Engineer: The target is a cyanobacterial HicA family toxin from a type II toxin-antitoxin system: MPRKIRNYKAELIALGFVQRRGKGSHQNWKHPQLQLLITIAFTNGEDTPLYLEKLLKQAIQELETIAAEESEE

The starting binder is a nanobody, numbered sequentially along its chain: QVQLVETGGGLVQPGGSLKLSCAASGSSSIFNAMGWYRQAPGKQRELVATMNINGNILSEDSVKGRFTISRDNAKNTVYLQMNSLKPEDTAVYYCNATGLSRGLRYYWGQGTQVTVSS

In silico complex, binder last:
Amino acid sequence: MPRKIRNYKAELIALGFVQRRGKGSHQNWKHPQLQLLITIAFTNGEDTPLYLEKLLKQAIQELETIAAEESEE
Amino acid sequence: QVQLVETGGGLVQPGGSLKLSCAASGSSSIFNAMGWYRQAPGKQRELVATMNINGNILSEDSVKGRFTISRDNAKNTVYLQMNSLKPEDTAVYYCNATGLSRGLRYYWGQGTQVTVSS
Repeated sequence: MPRKIRNYKAELIALGFVQRRGKGSHQNWKHPQLQLLITIAFTNGEDTPLYLEKLLKQAIQELETIAAEESEE
Repeated sequence: QVQLVETGGGLVQPGGSLKLSCAASGSSSIFNAMGWYRQAPGKQRELVATMNINGNILSEDSVKGRFTISRDNAKNTVYLQMNSLKPEDTAVYYCNATGLSRGLRYYWGQGTQVTVSS
């Protein structure tokens, strides 16, 4: 079962994403170390679409790569 | 191994207050986030509030203004101050800690029962 948007946002918070104001019903989420932007146009009670889950996977992998490089210093 | 231990649950009358605590042991690292979820009988576990290491908070709309999340990072501990409790808040409250180590790692406590009833 797809998870709810509120639980998806909880993971964005855990990763260090910051919510920026978006236009209208759109919420923009940005991580200071990443180039990607995650835009959410769904309410907290709606199911998370697959494309957002793929973006989260990408974000996690990028953050792990950054963390590994920094620990080598 | 990481263990989370919740305390502070119990039975309280409507309008009352409880403070939940959750201490993590088995890790010296500060978690990316710590927070609280709850599960009422027959329902899915749902977010209540979570706070990351930078102090950013996400809370469920129904608890805003009534519940306050805080962390003591030196103790690897998260708290939930619950005020103006309602019967709808009755649930098992689970502590959650989230770390980034080969993907997102989720750690859960055993849960503490909160019952709000006359």

Where is the site?

Analyst: It is a mostly helical surface, including the target's Arg6 to Leu15 and Ile60 to Ala68. All structures and effects here come from computational assessment of the interface, not from experiment. Each mutant is compared with the parent, the best design up to that point.

Engineer: Take L104S. The binder's Leu104, in CDR3, rests against the target's Glu11, Leu15 and Ile60.

Analyst: The mutant is predicted to bind much more weakly, and it has no reliable placement on the target. Serine is probably too short and polar to cover the hydrophobic Leu15 and Ile60.

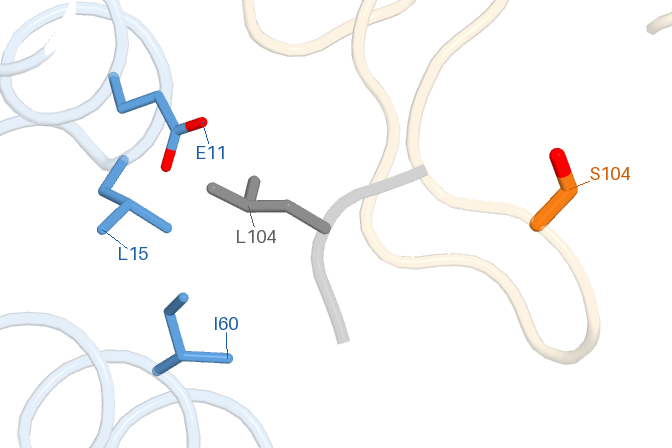
L104S beside the target's Glu11, Leu15 and Ile60, with the old side chain gray, the new one orange and target residues blue. Only one of the repeated predictions is pictured each time, with dashes for its possible hydrogen bonds; a bond that most other predictions lack is treated as absent in the text.

Engineer: What about Y106H? Tyr106, also in CDR3, lies against the target's Glu11 and hydrogen-bonds to it.

Analyst: Tighter binding is predicted, so His106 joins the parent. It keeps the hydrogen bond while giving up the packing. A smaller polar ring may suit the carboxylate better, though the contacts alone don't explain the gain.

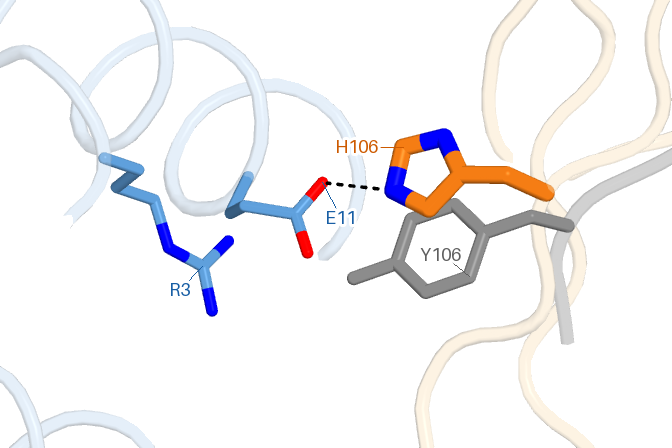
Y106H with the target's Arg3 and Glu11.

Engineer: And L58I with L104Y? Leu58, in CDR2, covers the target's Lys9, Ala10 and Ile13, while Leu104 meets Glu11, Leu15 and Ile60.

Analyst: This pair is predicted to bind more weakly. Ile58 keeps the same partners, and Tyr104 adds Ala14, Glu64 and a hydrogen bond to Glu11. However, the binder's Leu100, Arg102 and Gly103 all lose their hold on Glu64. The bulky ring may displace the loop, but the two replacements aren't separated.

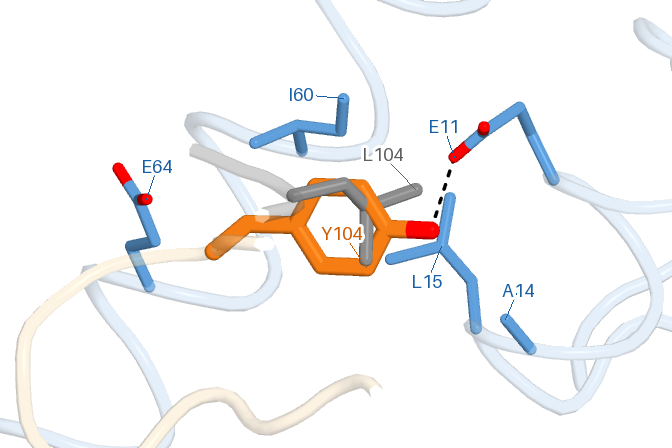
L104Y among the target's Glu11, Ala14, Leu15, Ile60 and Glu64.

Engineer: In CDR2, Asn52 touches the target's Ile13 and hydrogen-bonds to its backbone. What does N52D do?

Analyst: Predicted binding is far weaker. Asp52 still touches Ile13, but the hydrogen bond disappears, and new contacts from the binder's framework Leu47 don't compensate. Asparagine's amide can donate to a backbone carbonyl, whereas aspartate would face it with a negative charge, which likely explains the loss.

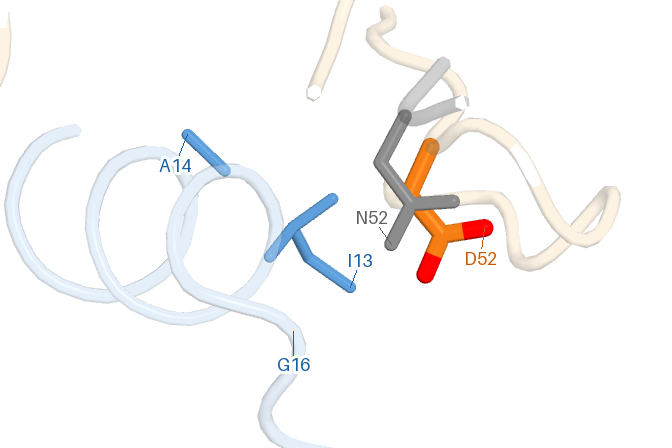
N52D near the target's Ile13, Ala14 and Gly16.

Engineer: How about G99L and G103R in CDR3? Gly99 has no consistent target contact, and Gly103's backbone hydrogen-bonds to the target's Glu64.

Analyst: Together they are predicted to bind more tightly, and both are kept. Leu99 makes no lasting contact, and Arg103 only grazes Glu64. The binder's Leu47 gains the target's Arg6, Asn7 and Ala10, while Arg102 loses its backbone bond to Glu64 and Leu104 leaves Glu11. Replacing glycines may stiffen the loop in a useful shape, but neither replacement can be credited alone.

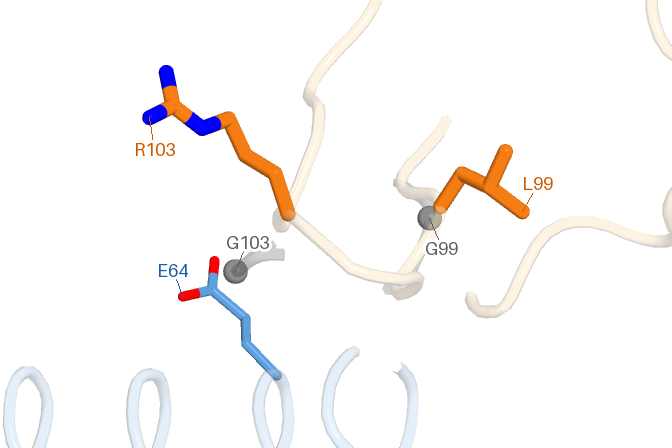
G103R and G99L with the target's Glu64.

Engineer: Consider L58Q with S101V. Leu58 lies on the target's Lys9, Ala10 and Ile13, and CDR3's Ser101 brushes Glu64 and Ala67.

Analyst: The prediction is weaker binding than the parent's. Gln58 keeps those partners, and Val101 skims Ala67 and Ala68. The binder's Leu100 comes off Leu15, and Arg102 off Ala68. Either a polar amide on a largely nonpolar patch or a shifted CDR3 could be responsible.

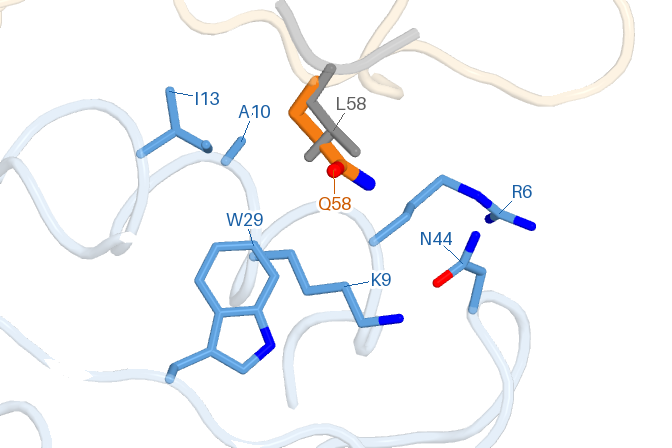
L58Q with the target's Arg6, Lys9, Ala10, Ile13, Trp29 and Asn44.

Engineer: The binder's Arg102 now leans on the target's Ala68. What happens with R102M?

Analyst: It is predicted to bind more weakly. Met102 only glances off Ile60 and Glu64. The binder's Leu47 loses Arg6, Asn7 and Ala10, although Asn32 gains Ala14 and Leu104 gains Glu11 and Ala14. Arginine's charge may suit this acidic end of the target, but that is inference, since no salt bridge is seen for it.

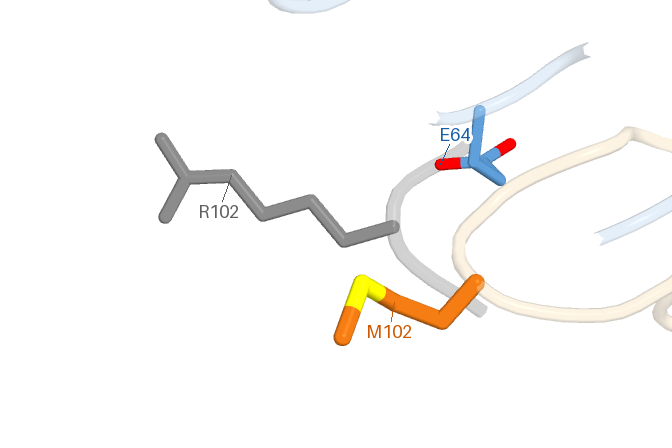
R102M with the target's Glu64.

Engineer: What of N56H, L58D and L104W together? CDR2's Asn56 grazes the target's Ile13, and Leu58 covers Lys9, Ala10 and Ile13. Leu104 sits on Leu15 and Ile60, its backbone bonded to Glu64.

Analyst: This mutant is expected to bind much more weakly, and no dependable complex emerges. Aspartate puts charge on a nonpolar patch and tryptophan may crowd CDR3, but the blame can't be divided among the three.

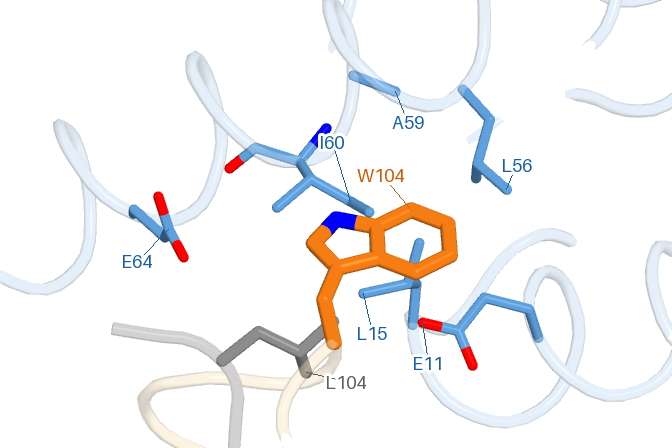
L104W amid the target's Glu11, Leu15, Leu56, Ala59, Ile60 and Glu64.

Engineer: Thr98, at the base of CDR3, sits against the target's Ala14. And T98D?

Analyst: Binding is predicted to be far weaker, with the nanobody's position left uncertain. Alanine's methyl group offers a carboxylate no partner, so the likely cost is burying a charge that would rather stay in water.

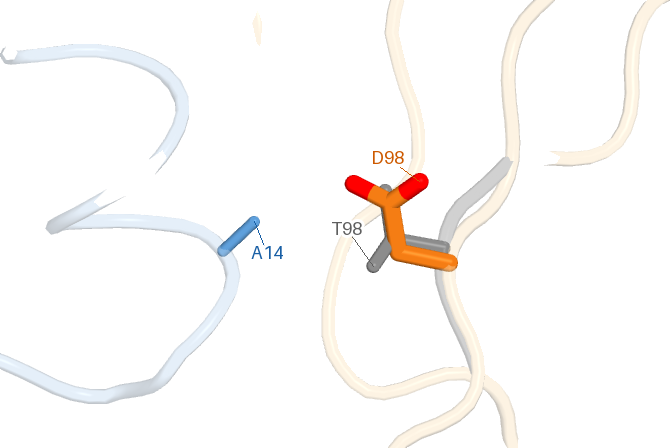
T98D beside the target's Ala14.

Engineer: How does L58F fare where Leu58 meets the target's Lys9, Ala10 and Ile13?

Analyst: It is predicted to bind about as tightly as the parent, which stays. Phe58 holds those contacts and reaches Arg6, while the binder's Leu100 slips off Leu15. This patch seems to accept a larger hydrophobic group without rewarding it.

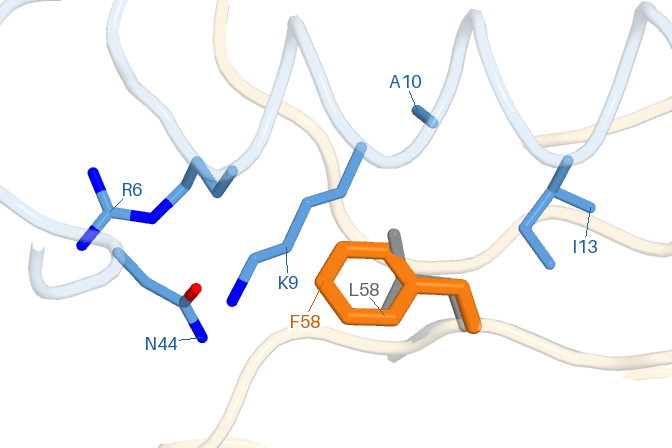
L58F with the target's Arg6, Lys9, Ala10, Ile13 and Asn44.

Engineer: Take T98V with L104R. Thr98 touches the target's Ala14, and Leu104 contacts Leu15, Ile60 and, through its backbone, Glu64.

Analyst: Predicted binding is essentially unchanged, and neither is kept. Val98 still meets Ala14, suggesting that threonine's shape matters more than its hydroxyl. Arg104 loses Leu15 but lies along Ile60 and Glu64, retains the backbone bond and forms a salt bridge with Glu11. Its long stem and charge may make up for leucine, though the two replacements could also offset each other.

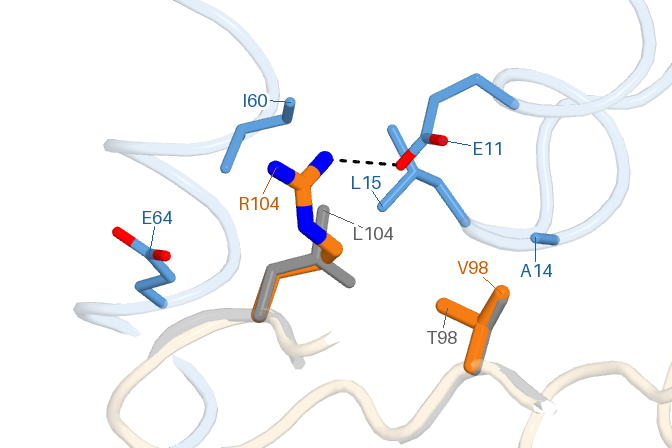
L104R and T98V with the target's Glu11, Ala14, Leu15, Ile60 and Glu64.

Engineer: And L58N, R102A and R103N? Leu58 covers the target's Lys9, Ala10 and Ile13, Arg102 rests on Ala68, and Arg103 brushes Glu64.

Analyst: Much weaker binding is predicted, with no trustworthy arrangement of the two proteins. The mutant gives up hydrophobic cover in CDR2 and positive charge near the target's glutamates, and either loss could matter.

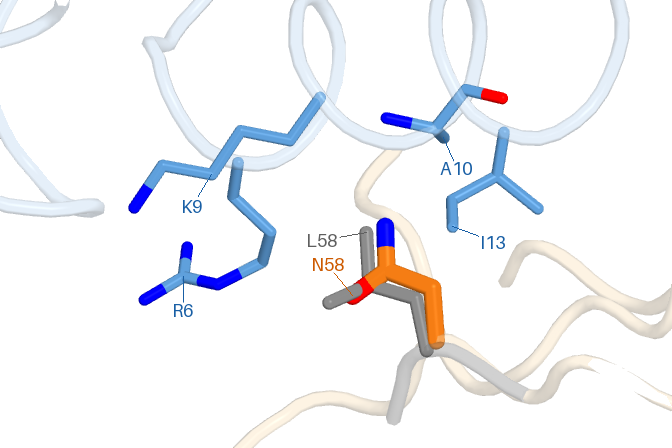
L58N by the target's Arg6, Lys9, Ala10 and Ile13.

Engineer: What about N56I with S101E? Asn56 just reaches the target's Ile13, and Ser101 just reaches Glu64 and Ala67.

Analyst: The mutant is predicted to bind about as well, so the parent stands. Ile56 settles against Ile13, Glu101 grazes Ala67 and Ala68, and the binder's Leu100 loses Leu15. Both positions seem peripheral, which may explain the tolerance.

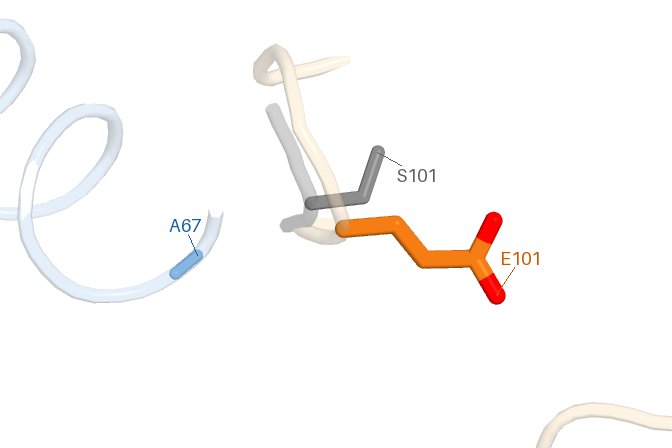
S101E near the target's Ala67.

Engineer: In CDR3, Leu100 nestles against the target's Leu15 and Leu63, and Arg102 against Ala68. What do L100Q and R102Y do?

Analyst: They are predicted to bind far more weakly, and the complex can't be modelled with confidence. Glutamine is plausibly a poor partner for the target's leucines, but the loss of Arg102 may contribute too.

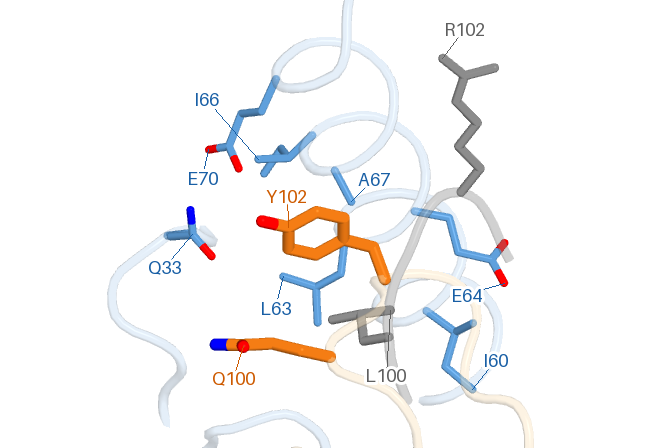
R102Y and L100Q with the target's Gln33, Ile60, Leu63, Glu64, Ile66, Ala67 and Glu70.

Engineer: And L104P? Leu104 has its side chain on the target's Leu15 and Ile60 and its backbone bonded to Glu64.

Analyst: Predicted binding falls sharply, and no convincing binding position remains. Proline has no backbone NH to donate, reaches less far than leucine and restricts the loop, any of which could be the cause.

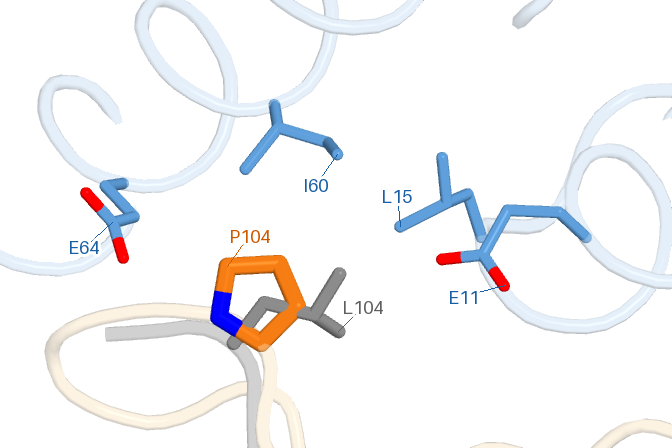
L104P with the target's Glu11, Leu15, Ile60 and Glu64.

Engineer: What about N56I, L58I and S59D, all in CDR2? Asn56 grazes the target's Ile13, Leu58 covers Lys9, Ala10 and Ile13, and Ser59 has no regular partner.

Analyst: This combination is predicted to bind more tightly, and all three are kept. Ile56 still only brushes Ile13, Ile58 holds Lys9 and Ile13, and Asp59 lightly touches Arg6. The binder's Leu47 loses Asn7 and Ala10, and Leu100 loses Leu15. Negative charge near Arg6 may help, but no replacement is isolated, and the contacts don't clearly explain the gain.

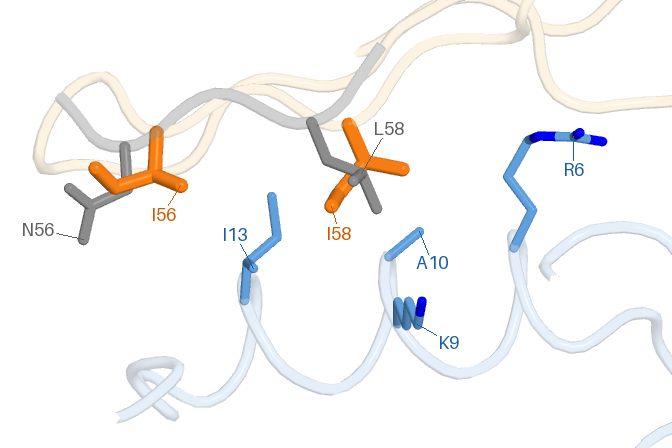
L58I and N56I with the target's Arg6, Lys9, Ala10 and Ile13.

Engineer: Which design is best overall?

Analyst: That last mutant, carrying N56I, L58I, S59D, G99L, G103R and Y106H. It has a confidently modelled interface and is predicted to bind much more tightly than the starting nanobody.

Its sequence is: QVQLVETGGGLVQPGGSLKLSCAASGSSSIFNAMGWYRQAPGKQRELVATMNINGIIIDEDSVKGRFTISRDNAKNTVYLQMNSLKPEDTAVYYCNATLLSRRLRHYWGQGTQVTVSS

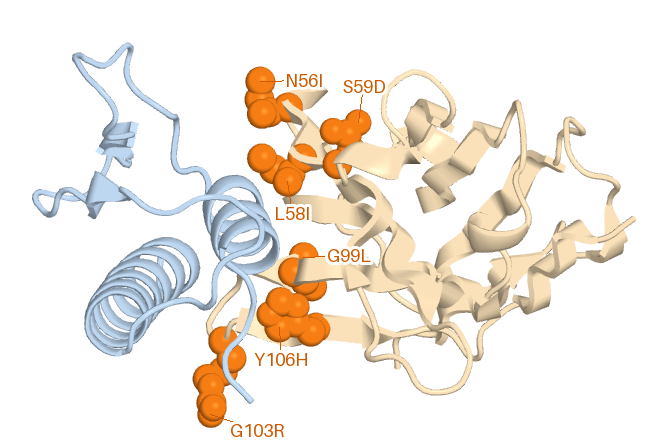
The final complex, with the target pale blue, the binder pale orange and side chains that differ from the start as orange spheres.

Engineer: So what does this target want from a binder?

Analyst: The predictions favor hydrophobic cover for its helices: leucine at binder position 104 on the target's Leu15 and Ile60, leucine at 100 on Leu63, and isoleucine, leucine or phenylalanine at 58 on Lys9 and Ile13. Small, uncharged residues face its alanines, with the binder's Ala33 and Thr98 on Ala14 and Thr50 on Ala10.

Around these, they favor well-placed polar partners: Asn52 for the backbone of Ile13, His106 for Glu11, and the backbone of position 104 for Glu64. Arginine is preferred at 102, beside Ala68. The binder's framework contributes too, with Leu47, Glu60 and a salt bridge from Asp61 at the target's Arg6, and Gln44 on Met1.

They argue against aspartate at 52 or 98, serine or proline at 104, and methionine at 102. Less certainly, because these appear only in combinations, they also disfavor polar residues at 58 or 100 and large aromatics at 104.